Student: How does a helical binder grip a site where small nonpolar patches lie among charged and polar side chains, spread over strands and an adjoining helix? The target is the DRBM domain of the double-stranded RNA-binding protein Staufen homolog from Aplysia californica.

Its sequence is: NPISRLIQIMQAQKKKEPVYTLVTERGLPRRREFIVQVEVEDKTCPGSGPNKKLAKRAAAEAMLQLLGY

The starting minibinder, 91 residues long, is: NVVNLAQKHINVYLKVLFKLEGENEKIFDKFFGGMKELLRIIQDKSLSDKEKIRKMKEDMKQMIKNLEEVKKRHPELAKEAMKKLKELLKQ

Folding the sequences together gives this model.
């Protein structure tokens, strides 16, 4: 679970927890798409998905890859 | 490097997408699609850093073209975004 992994990494480094924000949602009710961003220190990554949970997960995975994990 | 370049590119996408939210859906979709492709490039474990940089720069070039459609309604946003992207292309 990339959300949990990102939290554990930040805690191990004694850094602040990741902060997630809804950027936008769009589309028809049955075809909605959510964009969430995650902020870690001075870095920000968006992620998208068909619901907020999956968009949050995608943002966390993108941040892990950006950070080299 | 890839991390620094990617972060700057993401920031430009986010600024444009925030400004265009609720406006012309067709134009918004072009930038949204471009951002999704950027994220796919960053996450592609089969690509070397050099290949990721090359693909990110191609995305930047396409984004500059798409910003021409934005100039009439948002000239300062488009001009600022194009300037930043051109600077990133030189890195």
């Amino acid at each position: 679970n990339p959300i949990s992994r990102l939290i554990q990494i930040m805690q191990a480094q004694k850094k602040k927890e990741p902060v997630y924000t809804l950027v936008t949602e769009r589309g028809l009710p049955r075809r909605r798409e959510f964009i969430v961003q995650v902020e870690v220190e001075d870095k920000t990554c968006p992620g998208s998905g068909p619901n907020k949970k999956l968009a949050k997960r995608a943002a966390a995975e993108a941040m892990l890859q950006l950070l080299g994990y | 490097n890839v991390v620094n370049l990617a972060q700057k590119h993401i920031n430009v996408y986010l600024k444009v997408l925030f400004k265009l939210e609720g406006e012309n859906e067709k134009i918004f979709d072009k930038f949204f699609g471009g951002m999704k492709e950027l994220l796919r490039i960053i996450q592609d474990k089969s690509l070397s850093d050099k290949e990721k940089i090359r693909k990110m720069k191609e995305d930047m070039k396409q984004m500059i073209k798409n910003l021409e459609e934005v100039k009439k309604r948002h000239p300062e946003l488009a001009k600022e975004a194009m300037k930043k992207l051109k600077e990133l292309l030189k890195q």

Tutor: A binder has to cover nonpolar surface while leaving polar groups either water or a partner. Every structure and binding effect we discuss is inferred by computation, not observed in an experiment.

Student: What does the edit Q43Y, in the binder's second helix, do?

Tutor: Predicted binding is weaker. The glutamine rests against A62 and Q65 on the target's helix, whereas the tyrosine cannot be placed reliably. The ring may be hard to accommodate there. The starting design remains our baseline, the best so far.

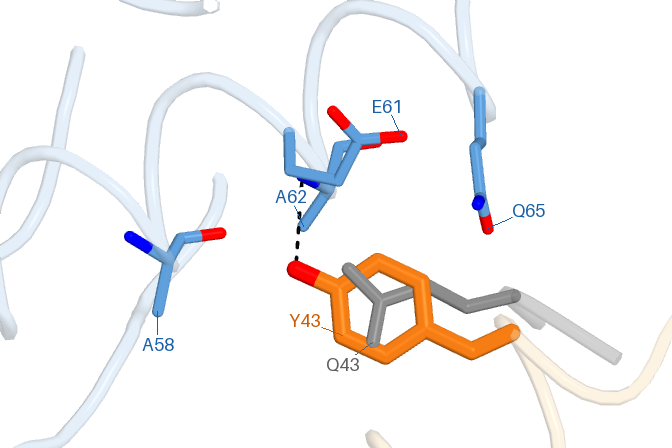
Q43Y is shown near target A62 and Q65, with the old side chain gray, the new one orange and target residues blue. Throughout, dashed lines are the polar contacts of just the one model drawn; the text goes by what most predictions agree on, which may be fewer bonds.

Student: And F18P, in the first helix?

Tutor: Predicted affinity rises sharply, and this becomes the baseline. Proline touches target V23 just as phenylalanine does. Binder L14 now reaches V23 too, although binder K36 loses its salt bridge to target E33. Proline usually disrupts helices, but near this helix's end its compact ring may allow a closer approach.

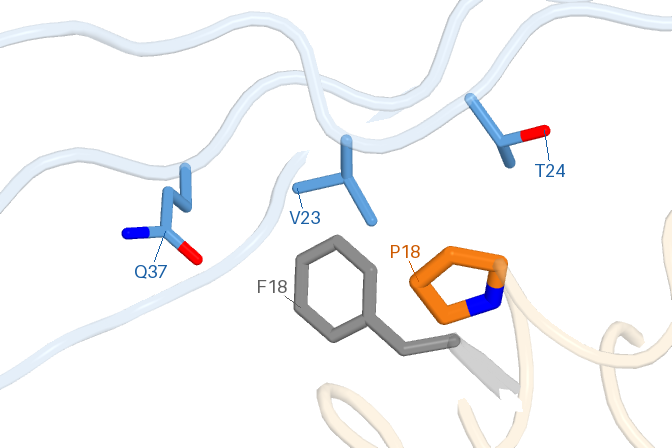
F18P is shown with target V23, T24 and Q37.

Student: What about Q7D, earlier in that helix?

Tutor: The modelled interface deteriorates badly. Glutamine lies against target K43 and T44 and hydrogen-bonds to the T44 backbone; aspartate keeps only the K43 contact. It is shorter and has no amide to donate a hydrogen bond, and a negative charge near lysine apparently cannot compensate.

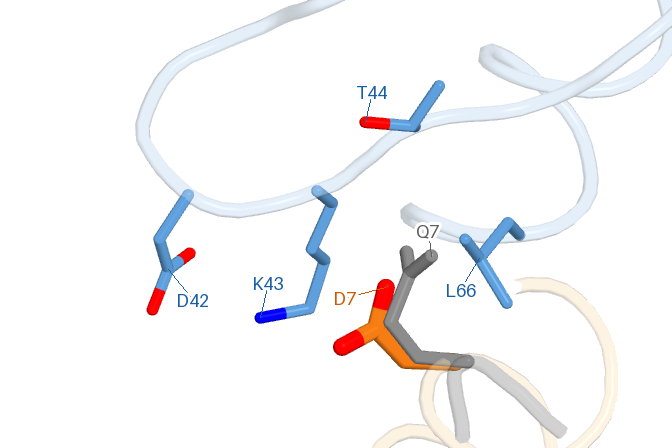
Q7D is shown with target D42, K43, T44 and L66.

Student: How does L14F, also in the first helix, fare?

Tutor: It is far inferior by the score. Leucine contacts target V23, T44 and P46. Phenylalanine keeps V23 and P46 but trades T44 for Q37, which suggests that a flat ring sits differently on these strands despite being nonpolar too.

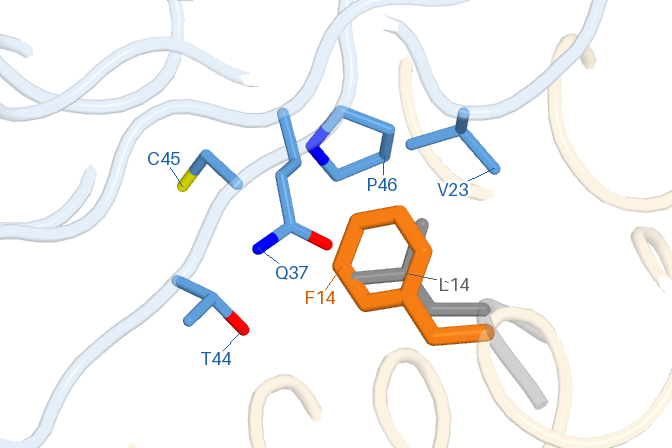
L14F is shown with target V23, Q37, T44 and P46.

Student: And I10F, a helical turn away?

Tutor: Predicted binding is much weaker. Either side chain meets target P46, but contacts shift elsewhere: binder F32 leaves target S48, and binder K36 regains target E33 while nearing the like charge of target R26. The added bulk may displace the binder across the site.

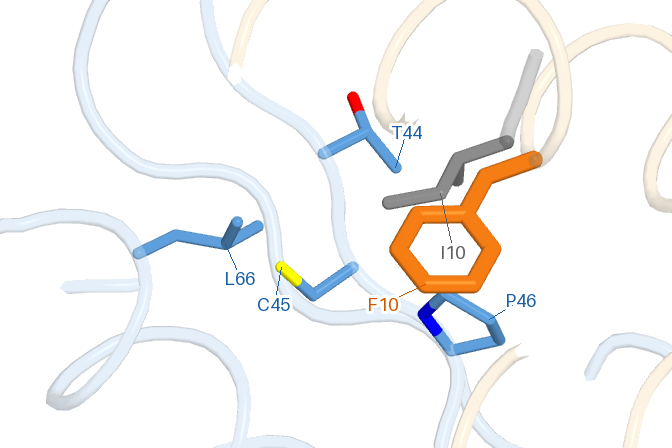
I10F is shown with target T44, C45, P46 and L66.

Student: L14I swaps leucine for its isomer. What happens?

Tutor: Predicted affinity falls, so leucine stays. Isoleucine holds target T44 and picks up Q37, but loses V23 and P46. Branching closer to the backbone probably keeps it from spanning that nonpolar surface.

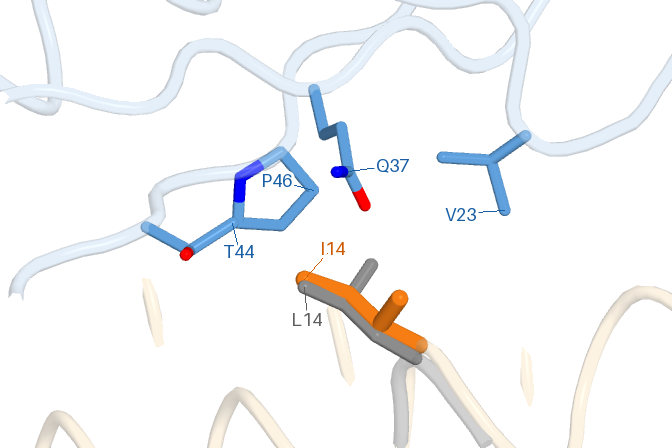
L14I is shown with target V23, Q37, T44 and P46.

Student: What about N24P, in the loop between the first and second helices?

Tutor: The modelled interface improves, and N24P joins F18P in the baseline. Both residues hydrogen-bond to target R26 through their backbone, and binder E21 loses some contact with target T24, so the contacts don't explain the gain. Proline might help by restricting the loop's shape.

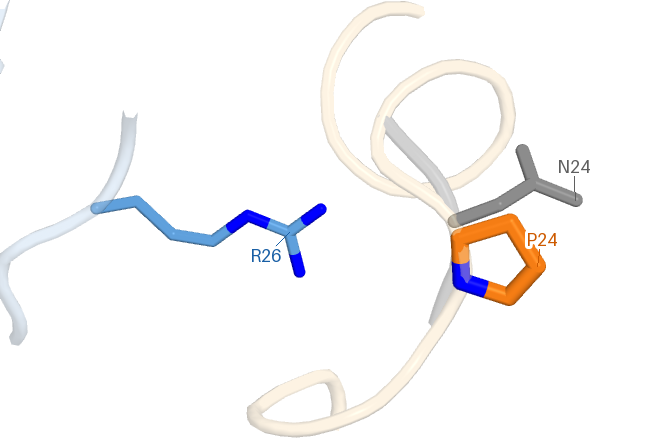
N24P is shown beside target R26.

Student: What does Q43G do in the second helix?

Tutor: Predicted binding is stronger, and the edit is carried forward. Glycine gives up glutamine's packing against target A62 and Q65, only grazing Q65, while binder I42 gains contact with target L66. Removing the side chain may let the helices settle together, outweighing glycine's usual cost to helix stability.

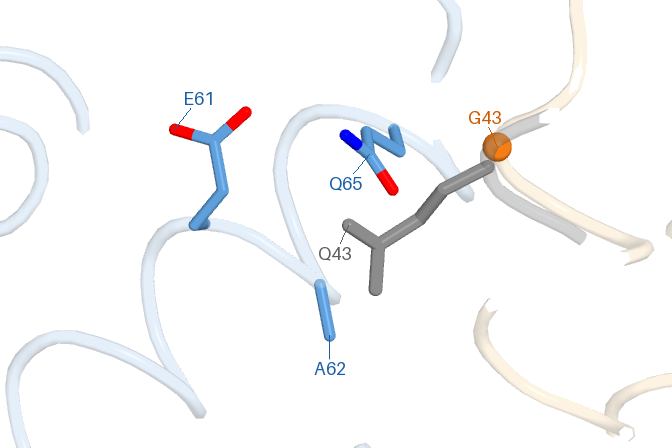
Q43G is shown with target E61, A62 and Q65.

Student: And M35F, in the middle of that helix?

Tutor: Predicted affinity falls steeply. Methionine lies across target I35 and P46; phenylalanine keeps P46 but exchanges I35 for A62. Although other contacts form, binder I10 loses target P46 and binder L14 loses target V23. The rigid ring seems to disturb packing that a flexible chain permits.

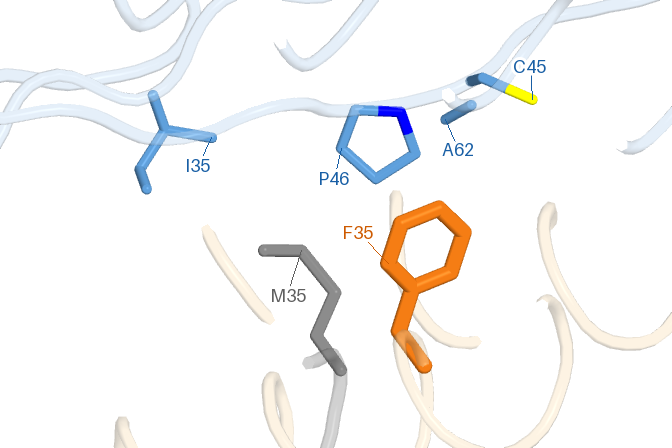
M35F is shown with target I35, C45, P46 and A62.

Student: How does G43L compare with the baseline?

Tutor: It is inferior by the score, so glycine stays. Leucine restores packing against target A62 and Q65, but binder I42 loses target L66 and binder I10 loses target C45. Together with glutamine and tyrosine, this suggests that bulk here costs more than its own contacts repay.

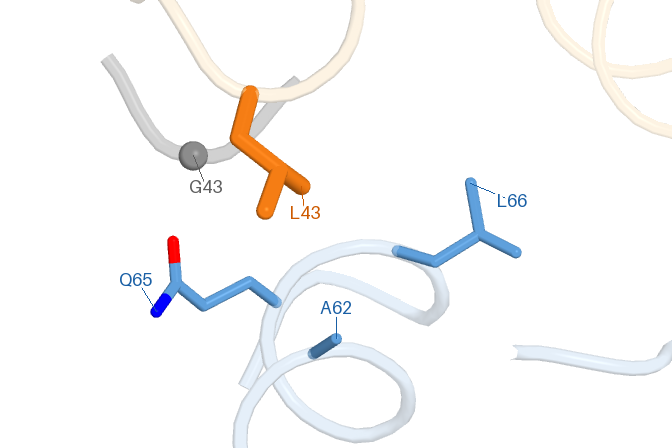
G43L is shown with target A62, Q65 and L66.

Student: Back in the loop, what comes of P24S?

Tutor: Predicted binding is about the same, and proline is kept. In the current baseline, proline has no consistent target contact, while serine and binder E21 both make backbone hydrogen bonds to target R26 in the new design. Those bonds may offset lost rigidity, or rigidity may matter little.

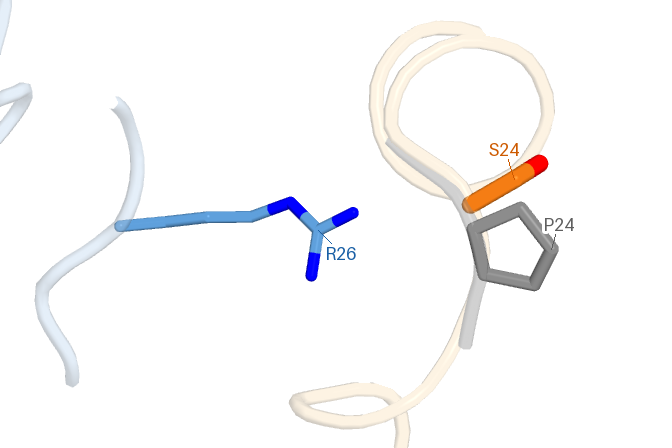
P24S is shown beside target R26.

Student: What about L14Y in the first helix?

Tutor: The modelled interface deteriorates greatly. Tyrosine retains leucine's contacts with target V23, T44 and P46, adds Q37 and C45, and hydrogen-bonds to the C45 backbone. However, binder I10 loses target C45 and binder F28 loses target T24. All three replacements for leucine reach target Q37, perhaps a sign of a poorer fit that extra contacts cannot repair.

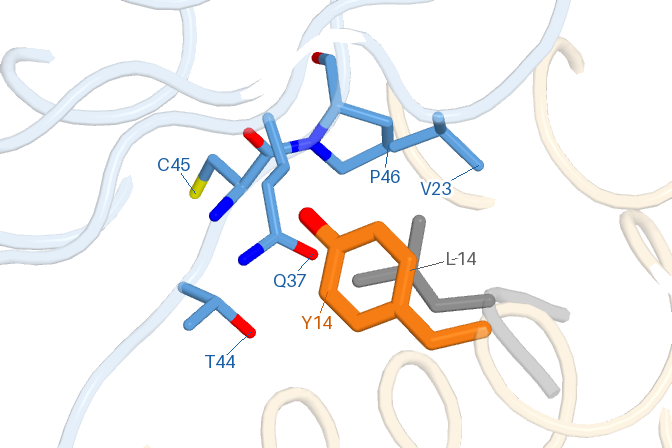
L14Y is shown with target V23, Q37, T44, C45 and P46.

Student: F28D puts a charge early in the second helix. What follows?

Tutor: Predicted affinity hardly moves, and the baseline stands. Phenylalanine's packing against target T24 and R26 gives way to a salt bridge with R26. Binder K36 also pairs with target E33 but approaches the positive R26. The gains and losses appear to cancel.

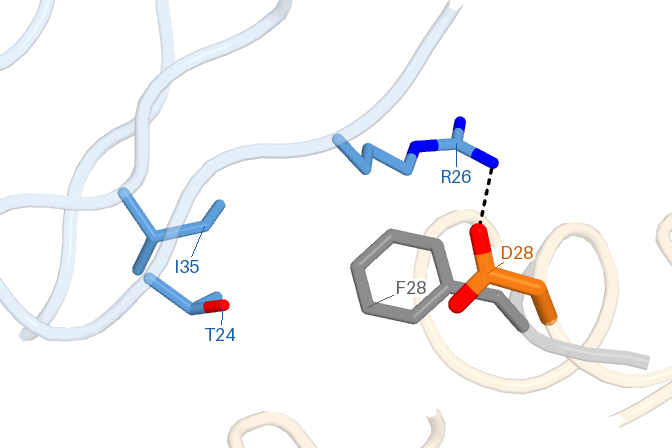
F28D is shown with target T24, R26 and I35.

Student: And the charge reversal E25K, at the start of that helix?

Tutor: It is about level by the score and is not kept. Glutamate and lysine each only brush target R26, probably too lightly for the charge to count.

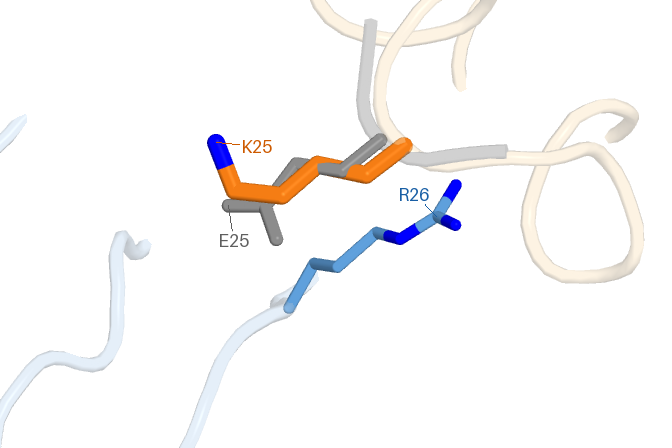
E25K is shown beside target R26.

Student: What does E21G do in the loop?

Tutor: Predicted binding is essentially unchanged, so glutamate stays. Its hydrogen bond to target T24 disappears, and glycine makes no lasting contact. That bond may be worth little because water can replace it.

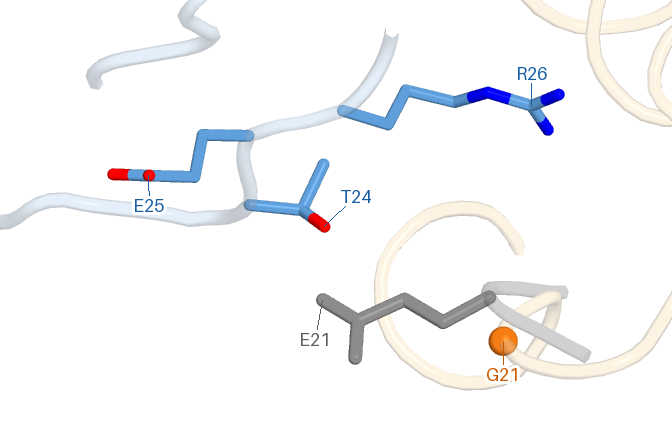
E21G is shown with target T24, E25 and R26.

Student: How about V3T, near the start of the first helix?

Tutor: The modelled interface holds steady, and the baseline keeps valine. Threonine has a similar branched shape and touches the same target residues, K43 and L66, so a hydroxyl seems tolerable here.

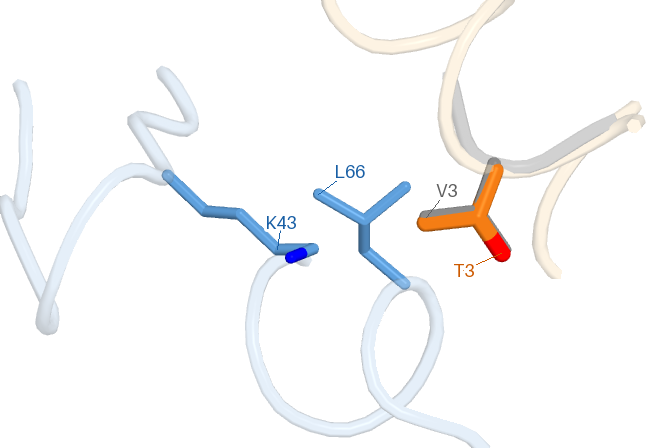
V3T is shown with target K43 and L66.

Student: And M35I in the second helix?

Tutor: Predicted binding is far weaker. The new isoleucine keeps target P46 but lacks methionine's contact with target I35, and binder I10 loses target C45. Phenylalanine also misses target I35, so methionine's length and flexibility probably matter.

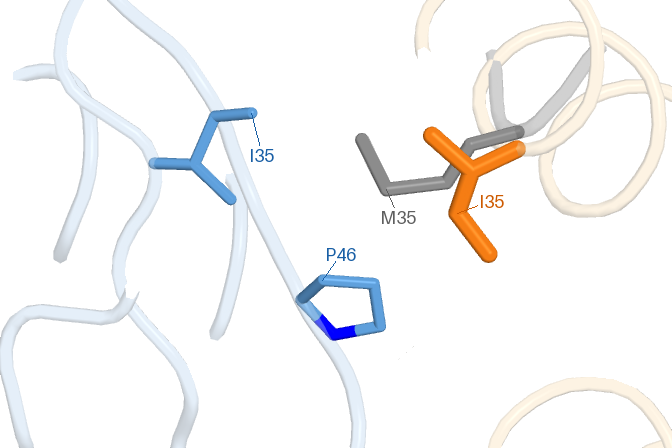
Binder M35I is shown with target I35 and P46.

Student: Which design is best overall?

Tutor: The one carrying F18P, N24P and Q43G. It is far superior to the start by the score, and its interface is predicted with confidence.

Its sequence is: NVVNLAQKHINVYLKVLPKLEGEPEKIFDKFFGGMKELLRIIGDKSLSDKEKIRKMKEDMKQMIKNLEEVKKRHPELAKEAMKKLKELLKQ

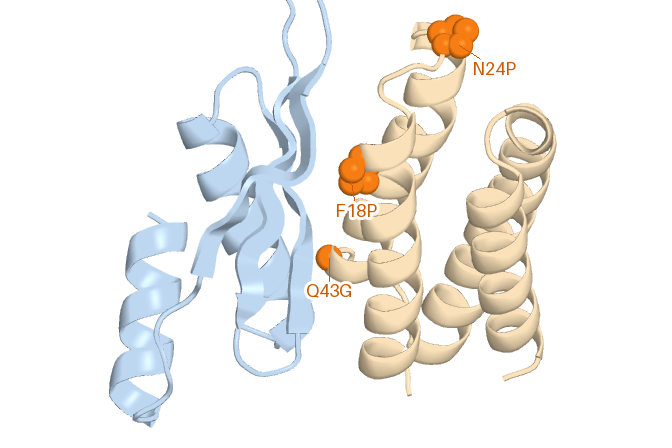
The final complex is shown with the target pale blue, the binder pale orange and the edits F18P, N24P and Q43G as orange spheres.

Student: So what does this target want from a binder?

Tutor: The predictions favor closely fitted, nonaromatic side chains around target P46, supplied by binder I10, L14, M35 and L39. Beside them, they favor glutamine at binder position 7, bonding to the target's T44 backbone. Binder F32 covers target E33, I35 and S48, though neither it nor L39 is tested by an edit.

Toward the edges, they favor compact binder residues: proline at 18 against target V23, proline or serine at 24, and glycine at 43, which seems to let binder I42 reach target L66. Binder positions 3, 21, 25 and 28 each tolerate the one alternative examined.

They argue against aromatic rings at binder positions 10, 14 and 35, isoleucine at 14 or 35, aspartate at 7, and bulk at 43. On this surface, the predictions favor a side chain that preserves its neighbors' fit over one that merely adds contacts of its own.